# Side-chain swaps in a nanobody against an ArnR1-like domain

A phenylalanine in a loop offers a broad aromatic face at this site, with a lysine beside it and a helix glutamate nearby. The target is an ArnR1-like winged helix-turn-helix domain-containing protein from Methanobrevibacter, and the binder is a 118-residue nanobody. All structures and binding outcomes here come from computer prediction, not from measurement.

Target sequence: MKAVSYIKRSNNRYVLVMNMNGKFKMPSEIASEMDLRINQISAVLSDLKKEDIVTCINEEEKVGRLYKLTDKGLEAYKVIKTNEEIQ

Starting nanobody: QVQLQESGGGLVQAGGSLRLSCAGSGRTGPMEIVAWFRQAPGKEREFVSSIHLIRGIPVYRDSVKGRFTIARDNAANAVYLQMNSLKPEDTAVYYCAADFADLPGTYWGQGTQVTVSS

Predicted complex (target, then binder):
Amino acid sequence: MKAVSYIKRSNNRYVLVMNMNGKFKMPSEIASEMDLRINQISAVLSDLKKEDIVTCINEEEKVGRLYKLTDKGLEAYKVIKTNEEIQ
Amino acid sequence: QVQLQESGGGLVQAGGSLRLSCAGSGRTGPMEIVAWFRQAPGKEREFVSSIHLIRGIPVYRDSVKGRFTIARDNAANAVYLQMNSLKPEDTAVYYCAADFADLPGTYWGQGTQVTVSS
């Protein structure tokens, strides 16, 4: 499944990816930005991680985990952003 | 235009100390998150430490806890990594990465070599 399509088919996946804006994010920051509960964000991050769209840069840590877009995720983000600017 | 610059690397004997610095040039808004990574020859790049400058929360890889300290440099838009009780296994190229509050994306430095001799 192409990453662009996978991201765009879920509002929560789309908003999460676009809010990351190529930055590092903690799940608590994402939850606050999207006004969702932390368990909802964890589920969205898990789905995106399974598709190699996001990764956790410090997985061994129990507190203070940081997520970022993978190269695949960043490429998809740029395609989505470019297409929206044209429109 | 924003560039990150690491400094403070070098050659040190085991048990010694080094202080790395990560500074932004091109003067933009304050850094928001800064992270240090390292890559030894033949190994994948690994996380070392991070700090969320707004929340003031440092995080450390288990193998460096108690030896390394990450903190904001009060003088400028910079973060340092104080590395004490260095071991040969700490030998690597150290990279900083930072997010800036007013910019999208993450910026990376070129890396600075740390070599710990036994």

Residues are numbered sequentially along each chain, without an antibody numbering scheme. Every swap is in the nanobody, and each variant is built on and compared with the parent, the best design up to that point.

1. Q: What does D99N do in CDR3?
A: Predicted affinity rises, and this variant becomes the parent. Like Asp99, Asn99 lies against the target's Lys23 and hydrogen-bonds to the backbone of its Phe24, so the contacts do not explain the gain. The aspartate forms no salt bridge with that lysine, and a neutral amide may simply cost less to bury.

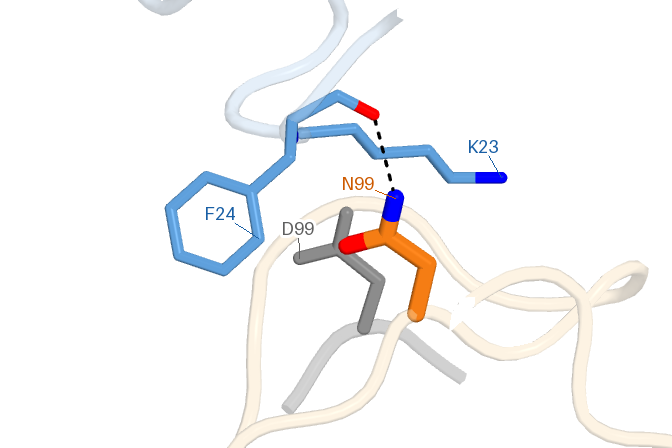
D99N beside the target's Lys23 and Phe24, with the old side chain in gray, the new one in orange and target residues in blue. These views use one predicted model apiece and draw its polar contacts as dashes; the text goes by what most predictions agree on, which may be fewer bonds.

2. Q: How does M31L, in CDR1, compare with the parent?
A: Predicted affinity holds about level, so the parent stays. Neither Met31 nor Leu31 touches the target consistently. Elsewhere, the nanobody's Arg55 gains a hydrogen bond to the target's Ser28, without evident benefit.

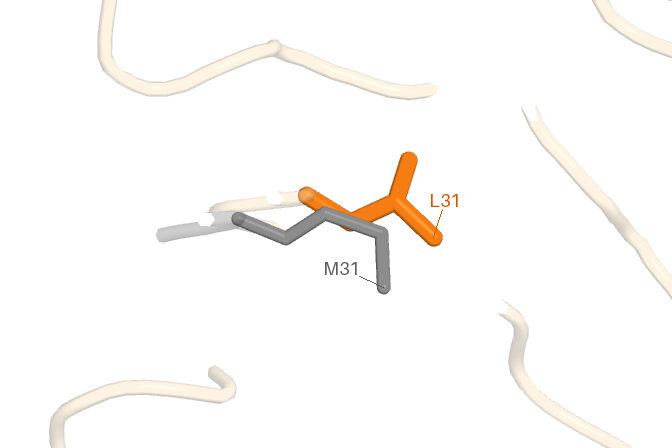
M31L, with no target residue near enough to be drawn.

3. Q: What happens when CDR3 takes both L103D and G105L?
A: The pair lowers predicted affinity and is dropped. In the parent, the backbone of Leu103 hydrogen-bonds to the target's Lys23, and that of Gly105 to the backbone of the target's Asn21. The variant has no reliable modelled position. Losing glycine's flexibility could distort the loop, but either swap may be responsible.

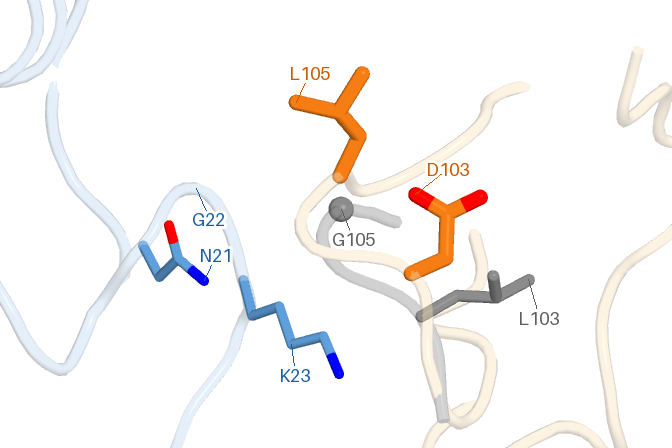
L103D and G105L near the target's Asn21, Gly22 and Lys23.

4. Q: What is the effect of F100T in CDR3?
A: Predicted affinity falls, and Phe100 stays. Both residues hydrogen-bond to the target's Lys23 through their backbone, so the contacts offer no explanation. The ring may help shape the nanobody's own loop.

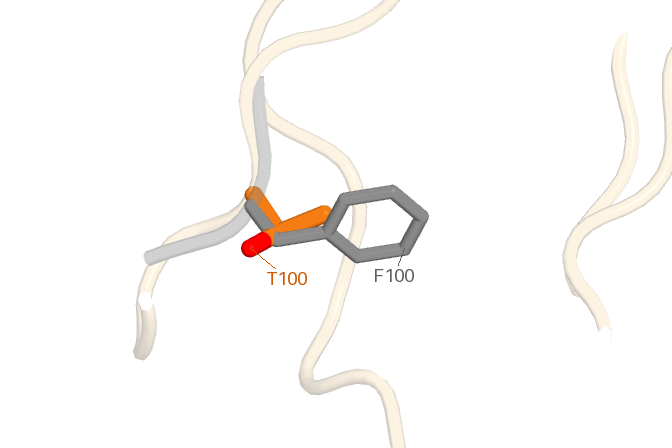
F100T, with no target residue within drawing range.

5. Q: How do M31L and I33R fare together in CDR1?
A: Predicted affinity rises, and both swaps enter the parent. Position 31 still makes no lasting contact. Ile33 rests only on the target's Leu66, whereas Arg33 lies along both Leu66 and Phe24, hydrogen-bonds to the Phe24 backbone and forms a salt bridge with the target's Glu29. Because M31L alone is neutral, arginine probably supplies the gain: its long stem suits the hydrophobic surface and its positive tip suits the glutamate.

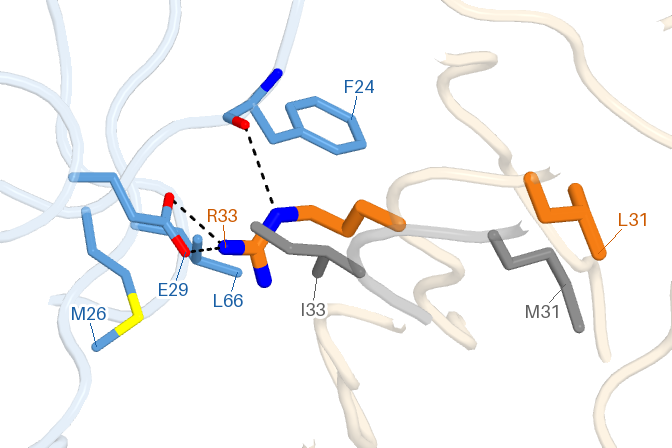
I33R and M31L, shown with the target's Phe24, Met26, Glu29 and Leu66.

6. Q: What does F100Q do in CDR3?
A: It brings a fall in predicted affinity and is not kept. Gln100 preserves the backbone hydrogen bond to the target's Lys23, and the nanobody's Pro104 now meets the target's Asn21. As with threonine, the contacts do not account for the loss, which suggests that the aromatic ring matters indirectly.

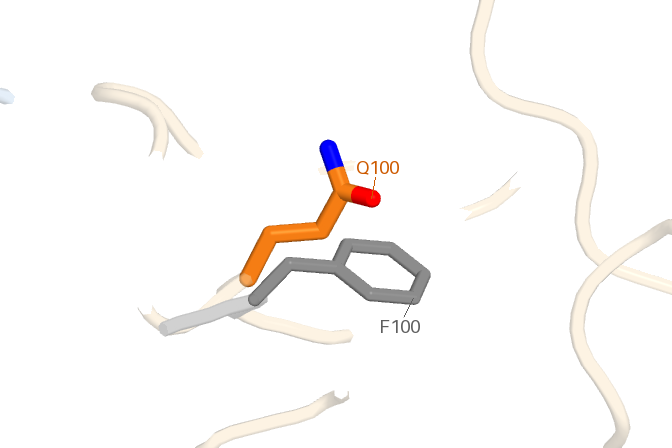
F100Q, with no target residue close enough to appear.

7. Q: What follows from combining N99R and F100I in CDR3?
A: Predicted affinity falls sharply, leaving the parent in place. Asn99 and Phe100 both engage the target's Lys23 in the parent, but the variant cannot be placed with confidence. Arginine would put a bulky positive group beside that lysine, while isoleucine removes the ring. Either could contribute.

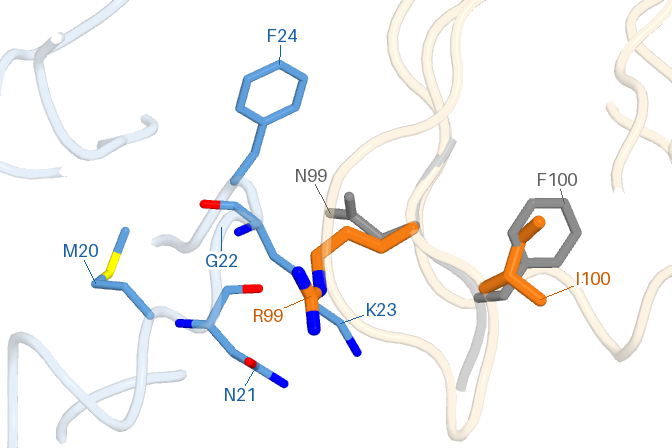
N99R and F100I laid onto the parent's pose, by the target's loop from Met20 to Phe24.

8. Q: How does CDR1 respond to R33Y with A35P?
A: There is a large fall in predicted affinity, and neither swap is kept. In the parent, Arg33 and Ala35 both touch the target's Phe24, and Arg33 pairs with its Glu29. The variant yields no dependable pose. Tyrosine cannot form that salt bridge and proline may disturb the nanobody's strand, but their effects cannot be separated.

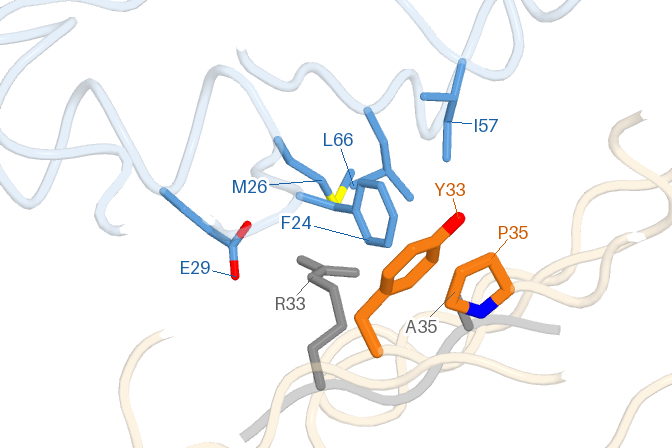
R33Y and A35P near the target's Phe24, Met26, Glu29, Ile57 and Leu66.

9. Q: What does F100W do in CDR3?
A: Predicted affinity is essentially unchanged, and the parent keeps Phe100. Trp100 makes the same backbone hydrogen bond to the target's Lys23. Since threonine and glutamine make it too, yet do worse, the position seems to prefer a large aromatic side chain, perhaps to support the loop.

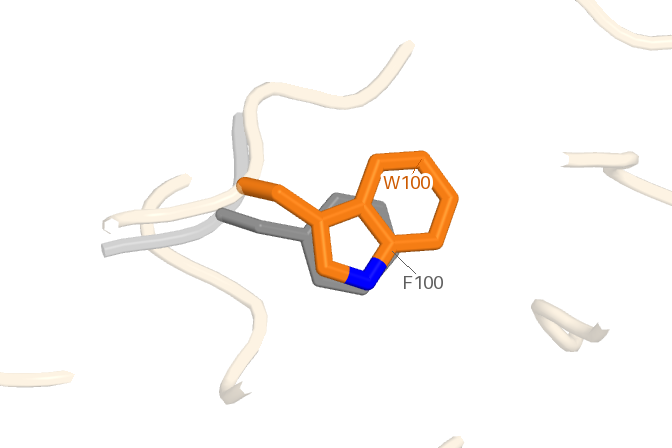
F100W, with no target residue near enough to show.

10. Q: What is the result of L103G in CDR3?
A: Predicted affinity stays about the same, so Leu103 remains. Gly103 retains the backbone hydrogen bond to the target's Lys23, and the nanobody's Pro104 picks up contact with the target's Asn21. The leucine side chain appears dispensable, although that does not mean any replacement would fit.

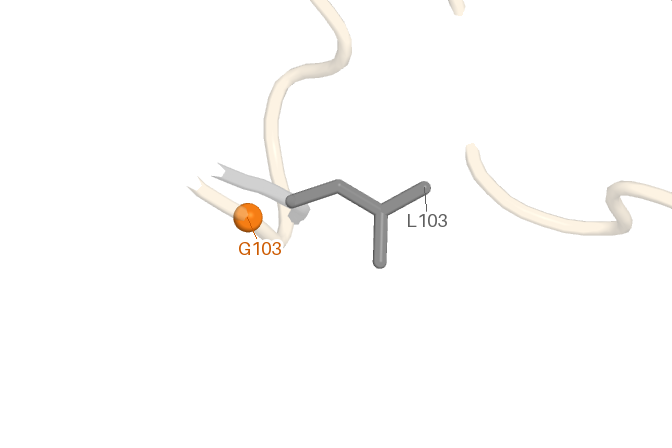
L103G, with no target residue in range of the drawing.

11. Q: How does R33S, in CDR1, compare with the parent?
A: Predicted affinity falls, and Arg33 is retained. Ser33 still touches the target's Phe24 but loses the hydrogen bond to its backbone, the packing on Leu66 and the salt bridge to Glu29. The nanobody's His52 gains a hydrogen bond to that glutamate, while its Glu32 now sits close to the like charge. This single swap supports the view that arginine's reach and charge matter.

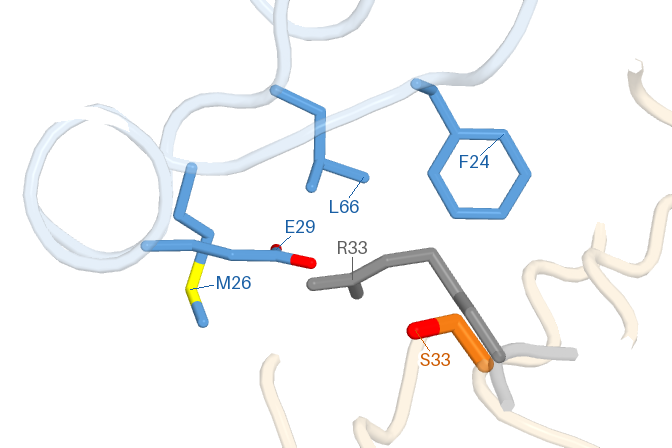
R33S, with the target's Phe24, Met26, Glu29 and Leu66.

12. Q: What happens when R33S in CDR1 is paired with N99P in CDR3?
A: Predicted affinity falls steeply, and the variant is set aside. Ser33 only grazes the target's Phe24. Pro99 lies against the target's Gly22, Lys23 and Phe24 but lacks asparagine's hydrogen bond, and the nanobody's Phe100 and Leu103 lose their backbone bonds to Lys23. The fall exceeds that of R33S alone, so proline probably adds harm by reshaping CDR3.

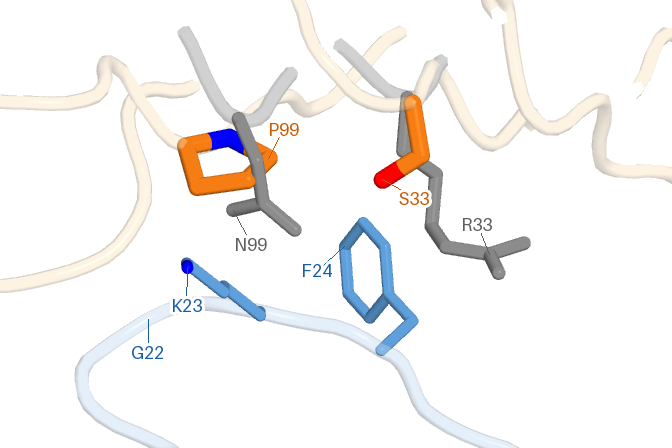
N99P and R33S by the target's Gly22, Lys23 and Phe24, with the parent laid onto the new pose.

13. Q: What do R55K and P58T do in CDR2?
A: Together they raise predicted affinity, giving a new parent. Arg55 merely rests against the target's Glu29, whereas Lys55 forms a salt bridge with it. Neither Pro58 nor Thr58 makes steady contact with the target. The new charge pair is a plausible cause, but replacing proline could also relax the loop, and neither swap is tested alone.

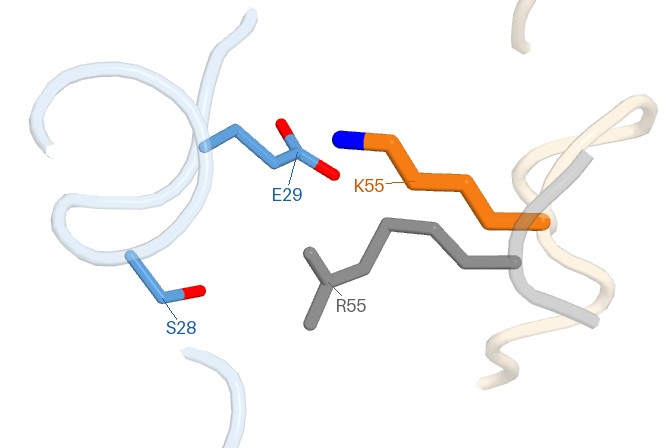
R55K beside the target's Ser28 and Glu29.

14. Q: How does H52Y in CDR2 fare alongside A97L in CDR3?
A: Predicted affinity falls, so the parent stands. His52 hardly reaches the target's Glu29, while Tyr52 hydrogen-bonds to it and packs against both it and the target's Met26. Leu97 touches the target's Phe24, as Ala97 does. However, the nanobody's Lys55 loses its salt bridge and its Phe37 loses contact with Phe24. The larger side chains may be displacing useful neighbors, though neither can be singled out.

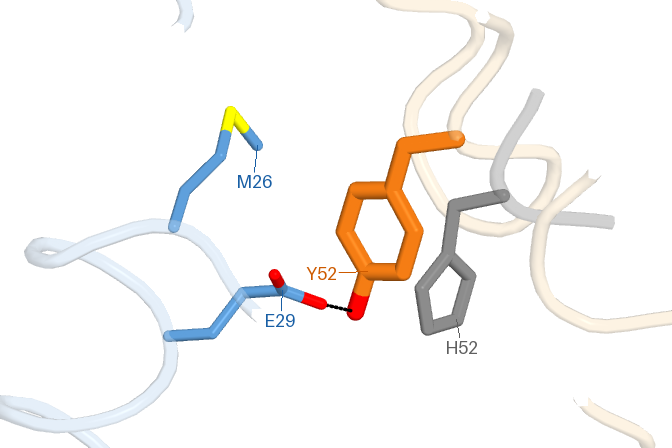
H52Y next to the target's Met26 and Glu29.

15. Q: What is the effect of T106I in CDR3?
A: Predicted affinity rises, and Ile106 joins the parent. Thr106 touches the target's Phe24 and bonds to the backbone of its Gly22 through both side chain and backbone. Isoleucine gives up the side-chain bond, keeps the backbone one and packs against the target's Lys23, Phe24 and Lys68. Covering the ring and the lysines' hydrocarbon stems apparently outweighs the losses, which include Arg33's hydrogen bond to the Phe24 backbone.

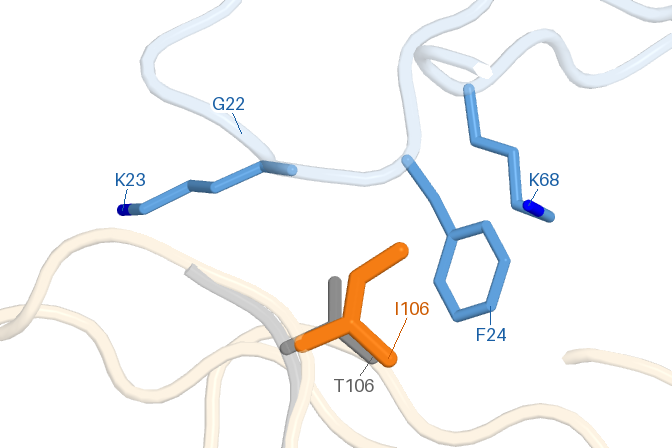
T106I among the target's Gly22, Lys23, Phe24 and Lys68.

16. Q: What comes of E32S with R33S in CDR1?
A: A fall in predicted affinity follows, and both swaps are discarded. Glu32 forms a salt bridge with the target's Lys23, whereas Ser32 has no stable contact. Ser33 touches the target's Phe24 but gives up arginine's contacts with Leu66 and Glu29. R33S is already unfavorable alone in an earlier parent, so the value of Glu32 remains uncertain.

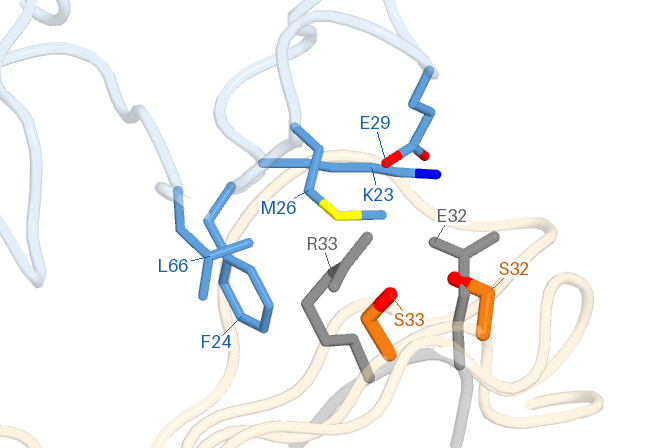
E32S and R33S, with the target's Lys23, Phe24, Met26, Glu29 and Leu66.

17. Q: How does R33D in CDR1 fare with I106L in CDR3?
A: Predicted affinity falls a long way, and the parent is unchanged. Asp33 replaces the salt bridge with a negative charge near the target's Glu29 and no longer reaches its Leu66. Leu106 keeps the contacts with the target's Gly22 and Phe24 but loses those with Lys23 and Lys68. Repulsion and poorer packing may both play a part.

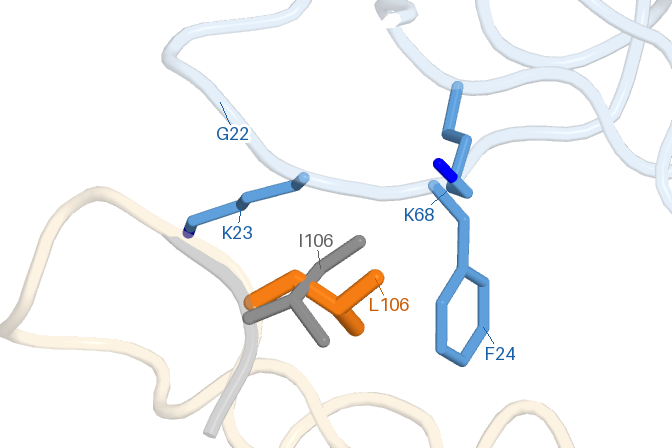
I106L near the target's Gly22, Lys23, Phe24 and Lys68.

18. Q: What do R33E in CDR1 and I106S in CDR3 do together?
A: They cause a large fall in predicted affinity and are not carried forward. Glu33 touches the target's Phe24 but brings a like charge close to its Glu29. Ser106 keeps the Gly22 backbone bond and the Phe24 contact, yet misses both of the target lysines that isoleucine covers. The pattern resembles the previous variant, and again the swaps cannot be weighed separately.

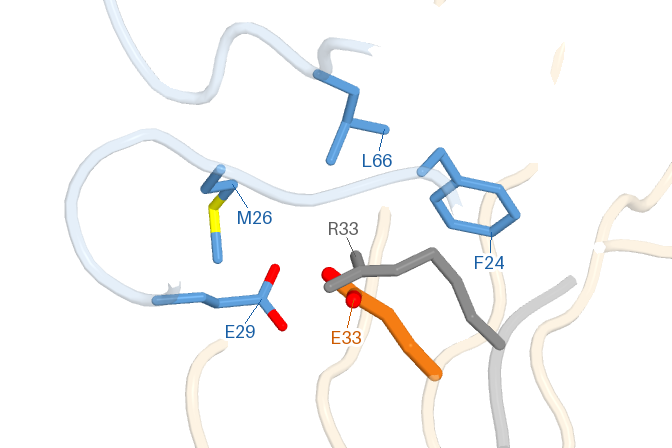
R33E, with the target's Phe24, Met26, Glu29 and Leu66.

The best design overall is variant 15, which carries M31L, I33R, R55K, P58T, D99N and T106I. Its predicted affinity is far above that of the start, and its interface is modelled with confidence.

Final nanobody: QVQLQESGGGLVQAGGSLRLSCAGSGRTGPLERVAWFRQAPGKEREFVSSIHLIKGITVYRDSVKGRFTIARDNAANAVYLQMNSLKPEDTAVYYCAANFADLPGIYWGQGTQVTVSS

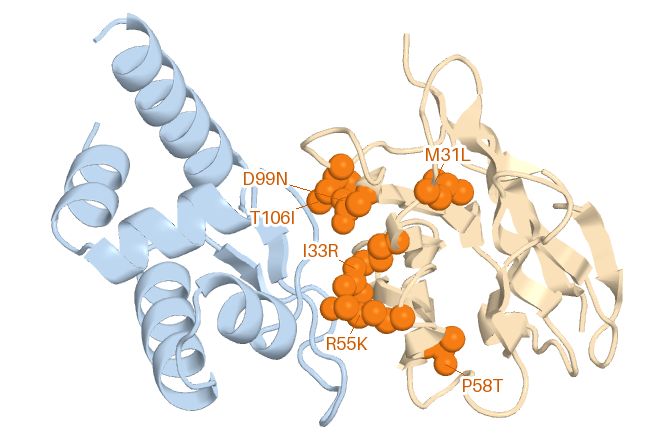
The final complex, with the target in pale blue, the nanobody in pale orange and side chains that differ from the start as orange spheres.

The predictions favor a binder that surrounds the target's Phe24 with nonpolar surface, here from the nanobody's Phe37, Ala97, Ile106 and the stem of Arg33. They favor positive charge toward the target's Glu29: a long arginine at position 33 and, less certainly, lysine at 55. In CDR3 they prefer neutral asparagine to aspartate at 99, an aromatic residue at 100, and isoleucine at 106, where it also reaches the target's Lys23 and Lys68. The CDR3 backbone stays hydrogen-bonded to the target's stretch from Asn21 to Lys23, while the nanobody's Glu32 pairs with Lys23. Positions 31 and 103 allow some freedom.

The predictions disfavor serine at 33 and threonine or glutamine at 100. On the weaker evidence of paired swaps, they also argue against acids at 33, proline at 35 or 99, arginine at 99, replacing Gly105, and added bulk at 52 and 97.